This site asks a binder to cover exposed methionine, proline and aromatic side chains while also accommodating the charged groups and backbone hydrogen-bonding partners around them. The target is an immunity protein 30 domain-containing protein from Lachnospiraceae, possibly a single domain of it, and the binder is a 63-residue minibinder.

Target: MKYSEDLKKAILDENFTETHEILTRIIEEDEPLNYFSDIFSLMENNPNLDYGMPGPVVHFMEKYYKKGYEKELLLSIKRKPIIHTIWMLNRILNDSNLENREIYMHEMENVLTREDVDPKLRKETERFIHFQNNKTS

Starting binder: MSYENLSPEELEEKAEELAARASPANKEVMKALESLELFYYAGFRAGEEAAKKLEKVESLLNQ

Predicted structure:
Amino acid sequence: MKYSEDLKKAILDENFTETHEILTRIIEEDEPLNYFSDIFSLMENNPNLDYGMPGPVVHFMEKYYKKGYEKELLLSIKRKPIIHTIWMLNRILNDSNLENREIYMHEMENVLTREDVDPKLRKETERFIHFQNNKTS
Amino acid sequence: MSYENLSPEELEEKAEELAARASPANKEVMKALESLELFYYAGFRAGEEAAKKLEKVESLLNQ
Repeated sequence: MKYSEDLKKAILDENFTETHEILTRIIEEDEPLNYFSDIFSLMENNPNLDYGMPGPVVHFMEKYYKKGYEKELLLSIKRKPIIHTIWMLNRILNDSNLENREIYMHEMENVLTREDVDPKLRKETERFIHFQNNKTS
Repeated sequence: MSYENLSPEELEEKAEELAARASPANKEVMKALESLELFYYAGFRAGEEAAKKLEKVESLLNQ
């Protein structure tokens, strides 16, 4: 993939402007979905990096919501949940027309059953579950 | 409500709150949020233009 090394470096440097510019080139000149696995792997290996609020990576990936993004996100969370990917899952749950909502809620709740979830990730996951449960009540 | 007088920290807190309410299903909110973030990353973290972008995101979310 033409931009993989430049993208990885920009993300690791927390350079949001450069990351956005590289992702724009990928949209214009390459196949965006082909970058998702490598991006999620990078995030899984760097759980405490600053990705933004939500940041250029999330905006890039969410353009492909209902086109494969949501499936790749769930696979990443099954491999290794991080605070940022749980936040991305919560944003999907904010879709009032979400189909199969229970599948997404189940994956978020499943994070709490893992033995290796650090306390901060556990607390944030519980907060999102509480938020989503109160929204639907 | 005017956000024109918010500090950079207060604007960031409000932007995070609005981002947490967003969904990839709402393309207009996503566009407005991305525009705010790009403006913020360029160093324009306070003042009238940052406030206008933040107000636009909030307005779209409340529709």

All structures and binding outcomes here are computational estimates, and none has been measured. The binder meets the target with its first helix, second helix and the loop between them. Every swap is in the binder, and the starting design is the initial running best.

The Ala20→Gly + Arg21→Thr + Pro24→Phe + Leu38→Ala variant is likely to bind far less avidly than the running best. No reliable pose emerges. In the starting binder, loop residue Pro24 nestles among the target's Glu62, Tyr65, Arg91 and Ile92, and Leu38 rests on target His20. Phenylalanine may be too bulky there, and glycine may loosen the first helix, but the effects cannot be separated.

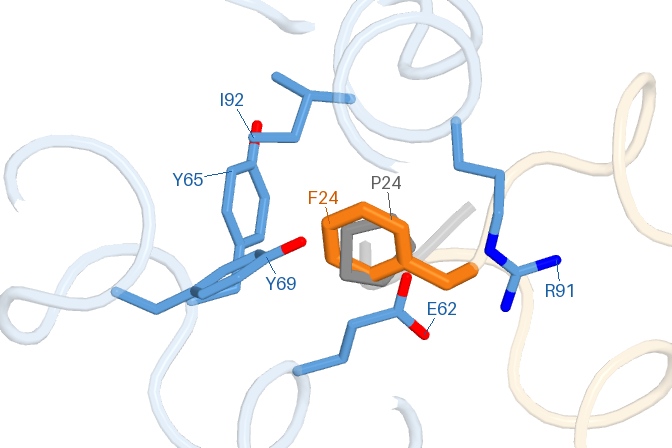
Pro24→Phe near target Glu62, Tyr65, Arg91 and Ile92, with the old side chain gray, the new one orange and target residues blue. Here and below, any dashes link polar atoms that lie close in one sampled model; the text follows the consensus of the predictions, so the two can differ.

Due to Ala19→Glu + Pro24→Ala + Glu34→His + Tyr41→Leu, the predicted interaction is severely undermined. The binder cannot be placed with confidence. Plausible costs include a charge where Ala19 meets target Trp87, loss of Glu34's salt bridge to target Lys63, and removal of the Tyr41 ring from target Phe16 and Pro56.

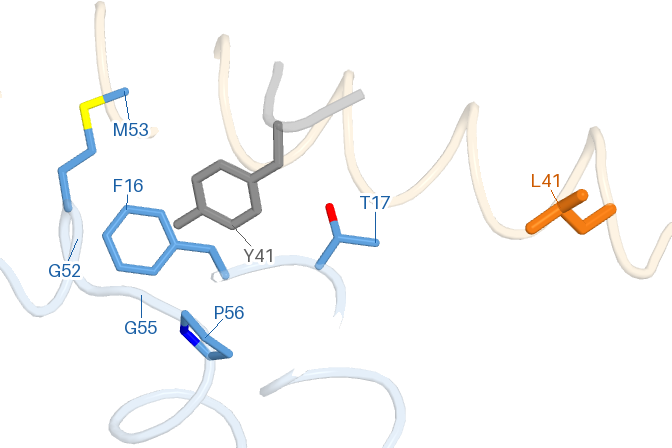
Tyr41→Leu laid onto the earlier pose, near target Phe16, Met53 and Pro56.

Per the model, Met30→Phe + Leu33→Arg probably impairs recognition of the target. In the second helix, Phe30 keeps methionine's contact with target His59 but trades Arg91 for Glu62 and Lys63. Arg33 hydrogen-bonds to the backbone of target Met53, yet gives up leucine's contact with Pro54. The new bond may not repay that lost nonpolar packing.

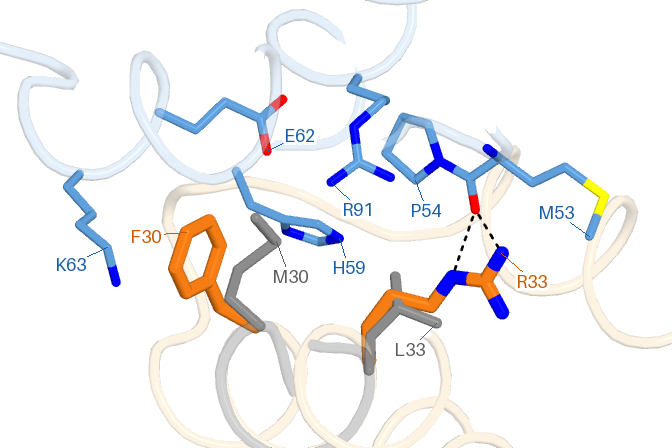
Met30→Phe + Leu33→Arg among target Met53, Pro54, His59, Glu62, Lys63 and Arg91.

The Leu33→Val + Tyr41→His variant is likely to bind much less avidly than the running best. Its placement is uncertain. Both side chains shrink, which could leave target Pro54 and His59 poorly covered by position 33, and target Phe16 by position 41.

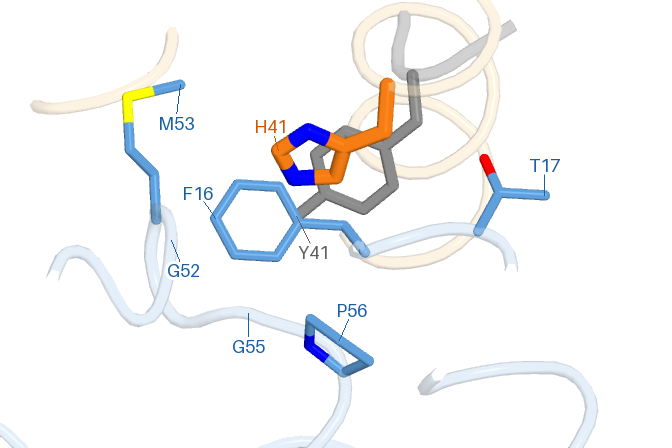
Tyr41→His near target Phe16, Gly55 and Pro56.

Due to Leu33→Tyr + Glu34→Arg, the modelled interaction is reinforced, and this becomes the running best. Tyr33 hydrogen-bonds to the backbone of target Met53 while lying against Met53 and Pro54, so it offers both the bond that arginine made and the packing it lacked. Arg34 gains a hydrogen bond to target His20 but replaces the Lys63 salt bridge with a like-charge approach. Tyrosine looks the likelier benefit, though it is not tested alone.

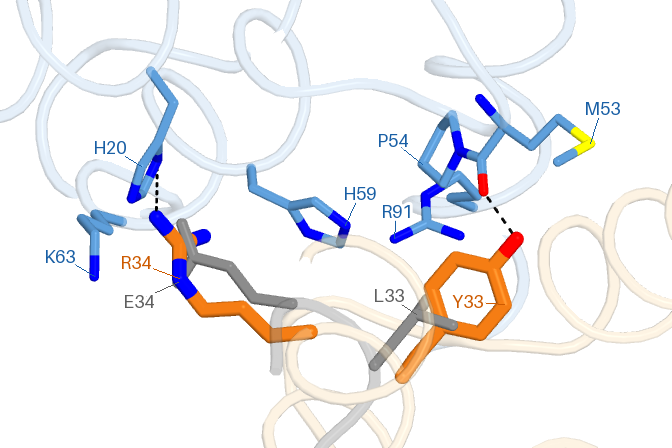
Leu33→Tyr + Glu34→Arg near target His20, Met53, Pro54, His59 and Lys63.

Per the model, Ser23→Thr + Glu37→Ser probably impairs recognition severely. Thr23 adds a hydrogen bond to the backbone of target Arg91 and a contact with Asp95. Ser37 still bonds to target His59 but loses glutamate's bond to the Gly55 backbone. The pose shifts, and first-helix contacts with target Met53 and Trp87 fall away, perhaps outweighing the gain in the loop.

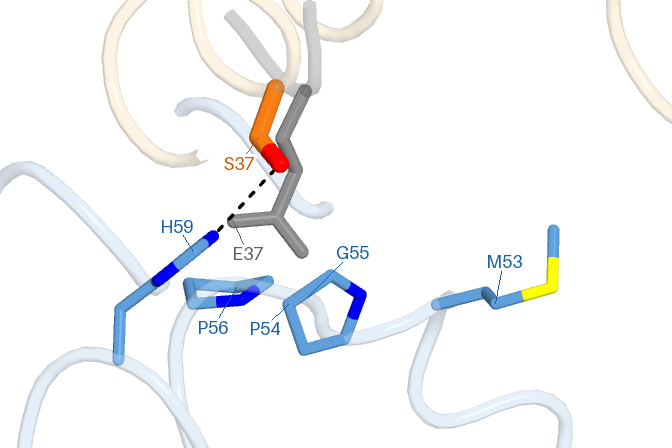
Glu37→Ser near target Gly55 and His59.

The Glu12→Arg + Ala19→Val + Arg21→Leu + Met30→Leu variant is likely to bind far more weakly than the running best. No dependable complex is obtained. Ala19 lies against target Trp87 with its backbone bonded to Arg91, so a branched valine may crowd this close approach. Any of the other swaps could also contribute.

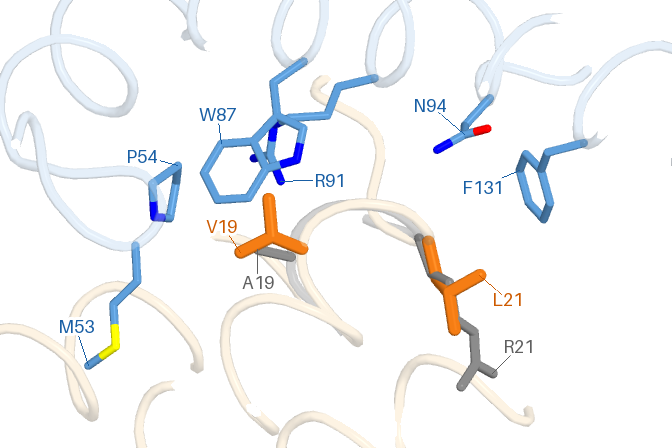
Ala19→Val + Arg21→Leu near target Trp87, Arg91 and Asn94.

Due to Glu12→Ile + Ala19→Trp + Pro24→Lys + Glu37→Ile, the computed interaction is greatly weakened. The pose is unresolved. Isoleucine cannot reproduce Glu37's hydrogen bonds to target Gly55 and His59, tryptophan adds considerable bulk at position 19, and lysine brings a positive charge toward target Arg91.

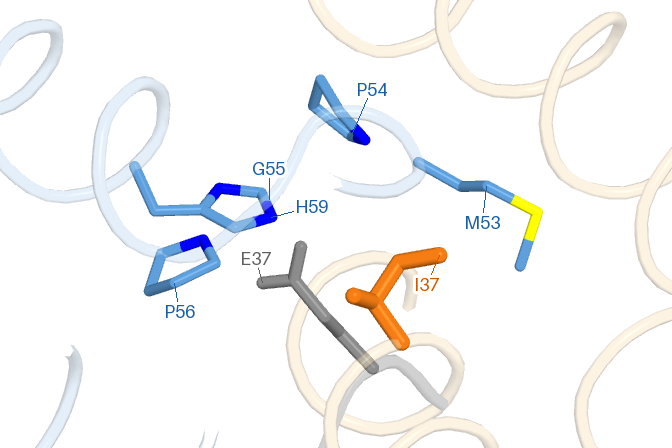
Glu37→Ile laid onto the earlier pose, near target Gly55 and His59.

Per the model, Glu12→Gln + Ala15→Met + Ser23→Thr + Glu37→Gln probably enhances recognition, and all four swaps carry forward. Thr23 again bonds to the backbone of target Arg91 and touches Asn94 and Asp95, while binder Ala25 gains target Tyr65. Gln37 keeps the His59 bond and switches its backbone partner from Gly55 to Pro54. These contacts may explain the gain, since positions 12 and 15 lose steady contact with target Met53 and the first helix leaves Trp87.

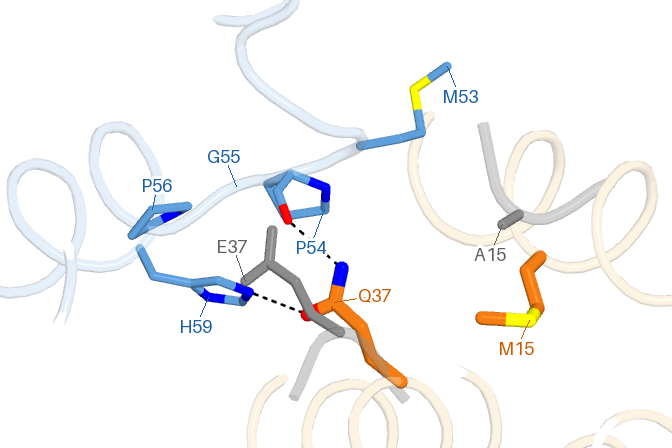
Glu37→Gln + Ala15→Met near target Met53, Pro54 and His59.

The Ala22→Arg + Thr23→Val variant is likely to bind far less avidly than the running best. It yields no trustworthy pose. Valine matches threonine's shape but lacks the hydroxyl to bond with the backbone of target Arg91. Arginine may also disturb the loop where Ala22's backbone bonds to target Asn94.

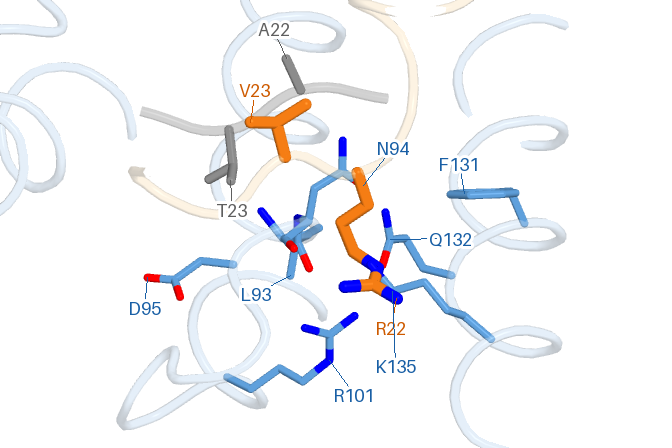
Thr23→Val + Ala22→Arg laid onto the earlier pose, near target Asn94 and Asp95.

Due to Glu16→Pro + Ala19→Ile + Arg21→Ala + Ala25→Glu, the predicted interaction is badly undermined. The binder finds no clear placement. Proline could break the first helix where Glu16 meets target Met53, isoleucine enlarges position 19, and Glu25 would put an acid beside target Asp95.

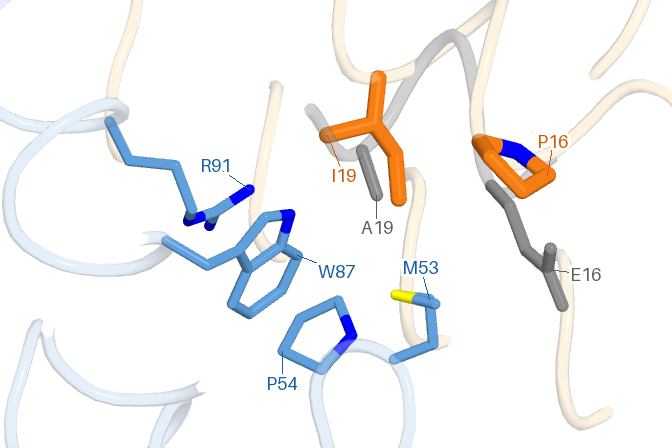
Ala19→Ile + Glu16→Pro laid onto the earlier pose, near target Met53, Trp87 and Arg91.

Per the model, Arg34→Glu + Gln37→Ser probably enhances recognition, giving a new running best. Glu34 stays against target His59 and restores the Lys63 salt bridge. Ser37 loses glutamine's hydrogen bonds and only grazes His59, but binder Gln12 and Met15 now reach target Met53, and Ala19 returns to Trp87. Serine here earlier accompanied a large predicted loss alongside Arg34, so its effect seems to depend on its surroundings.

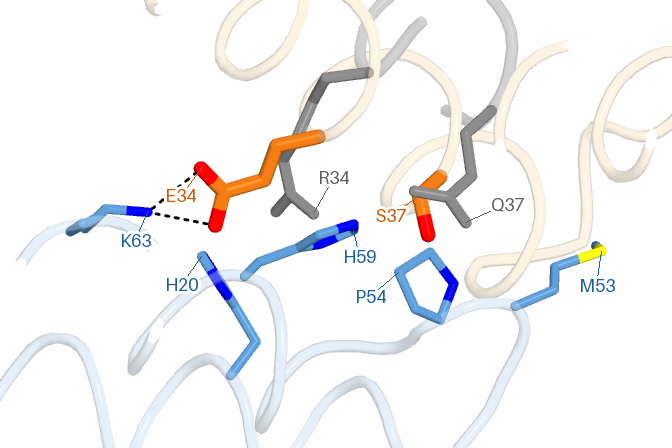
Arg34→Glu + Gln37→Ser near target Pro54, His59 and Lys63.

The Thr23→Tyr + Pro24→Tyr variant is likely to bind much less avidly than the running best. No convincing pose remains. Two large rings probably overfill the space where the compact loop meets target Tyr65, Arg91 and Asn94, and proline's backbone restraint is gone too.

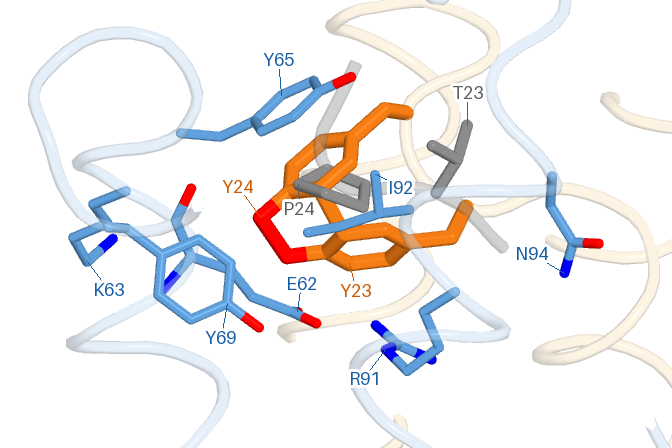
Thr23→Tyr + Pro24→Tyr near target Glu62, Tyr65, Arg91 and Asn94.

Due to Thr23→Val + Tyr40→Gln, the modelled interaction is sharply undermined. Val23 still touches target Asn94 and Asp95 but loses the bond to the Arg91 backbone. In the second helix, Gln40 gives up tyrosine's contact with target Met53, which binder Gln12 and Met15 also leave. Either the missing hydroxyl at position 23 or the uncovered methionine could account for the drop.

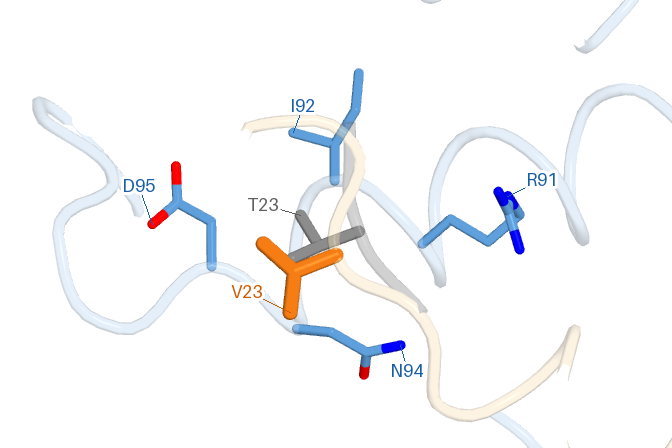
Thr23→Val near target Arg91, Asn94 and Asp95.

Per the model, Thr23→Asp + Lys27→Glu + Glu34→Tyr + Tyr41→Phe probably impairs recognition greatly. Asp23 loses the bond to the backbone of target Arg91 and sits near the like-charged Asp95. Glu27 loses lysine's faint contact with target Glu62 and Lys63. Tyr34 bonds to target His20 but forfeits the salt bridge, while Phe41 stays on target Phe16 without tyrosine's bond to the Met53 backbone. The new contacts apparently cannot offset these polar losses.

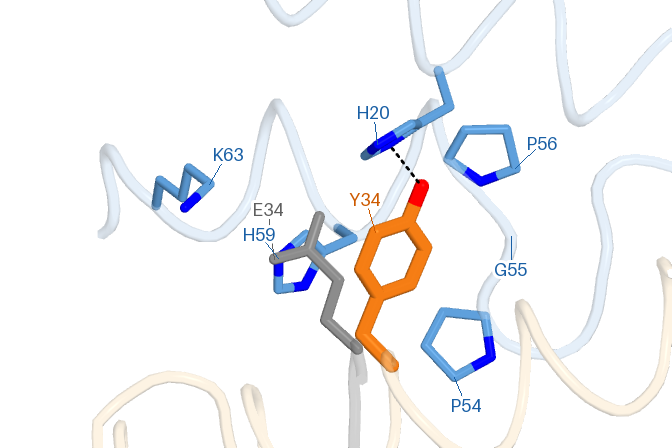
Glu34→Tyr near target His20, Pro56, His59 and Lys63.

The Pro24→Trp + Met30→Asp variant is likely to bind far less avidly than the running best. Its pose cannot be assigned reliably. Tryptophan may not fit proline's niche, and aspartate puts a negative charge where Met30 only brushes target His59, Glu62 and Arg91.

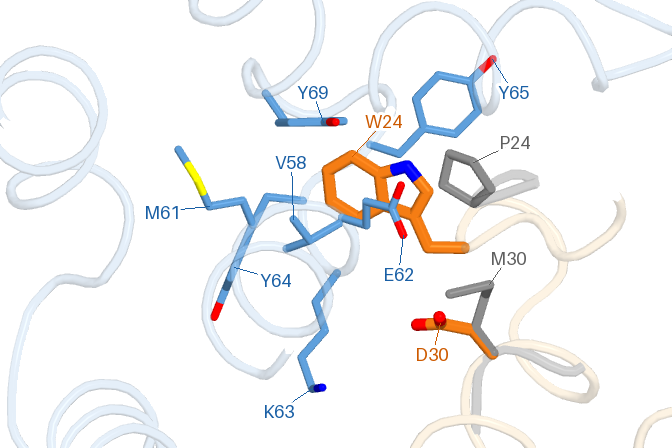
Pro24→Trp + Met30→Asp laid onto the earlier pose, near target Glu62, Lys63 and Tyr65.

The best design overall is the one produced by Arg34→Glu + Gln37→Ser. It differs from the start by Glu12→Gln + Ala15→Met + Ser23→Thr + Leu33→Tyr + Glu37→Ser, and is predicted to bind far better, with a confidently modelled interface.

Final binder: MSYENLSPEELQEKMEELAARATPANKEVMKAYESLSLFYYAGFRAGEEAAKKLEKVESLLNQ

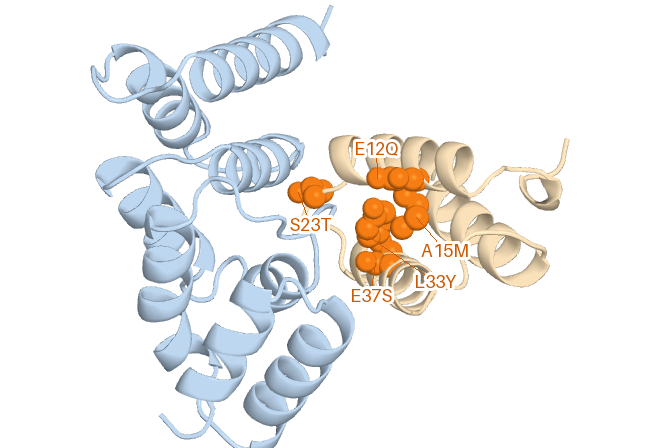
The final complex, with the target pale blue, the binder pale orange and side chains that differ from the start as orange spheres.

Because swaps always come in groups, the preferences at single positions are inferences. The predictions favor a compact binder loop, with Thr23 bonding to the backbone of target Arg91, Pro24 seated among target Glu62, Tyr65, Arg91 and Ile92, and alanine at 22 and 25. In the first helix they favor a small Ala19 against target Trp87, with Gln12, Met15 and Glu16 covering target Met53.

In the second helix, they favor tyrosines at 33 and 41, whose rings meet target Pro54 and Phe16 respectively and whose hydroxyls can reach the Met53 backbone, with Tyr40 against Met53 itself. An acid at 34 suits target Lys63, and position 37 appears to accept a polar residue whose best length depends on context. They argue against replacing Pro24, enlarging Ala19, shrinking the side chains at 33 and 41, removing the hydroxyl at 23, or placing acids beside target Asp95.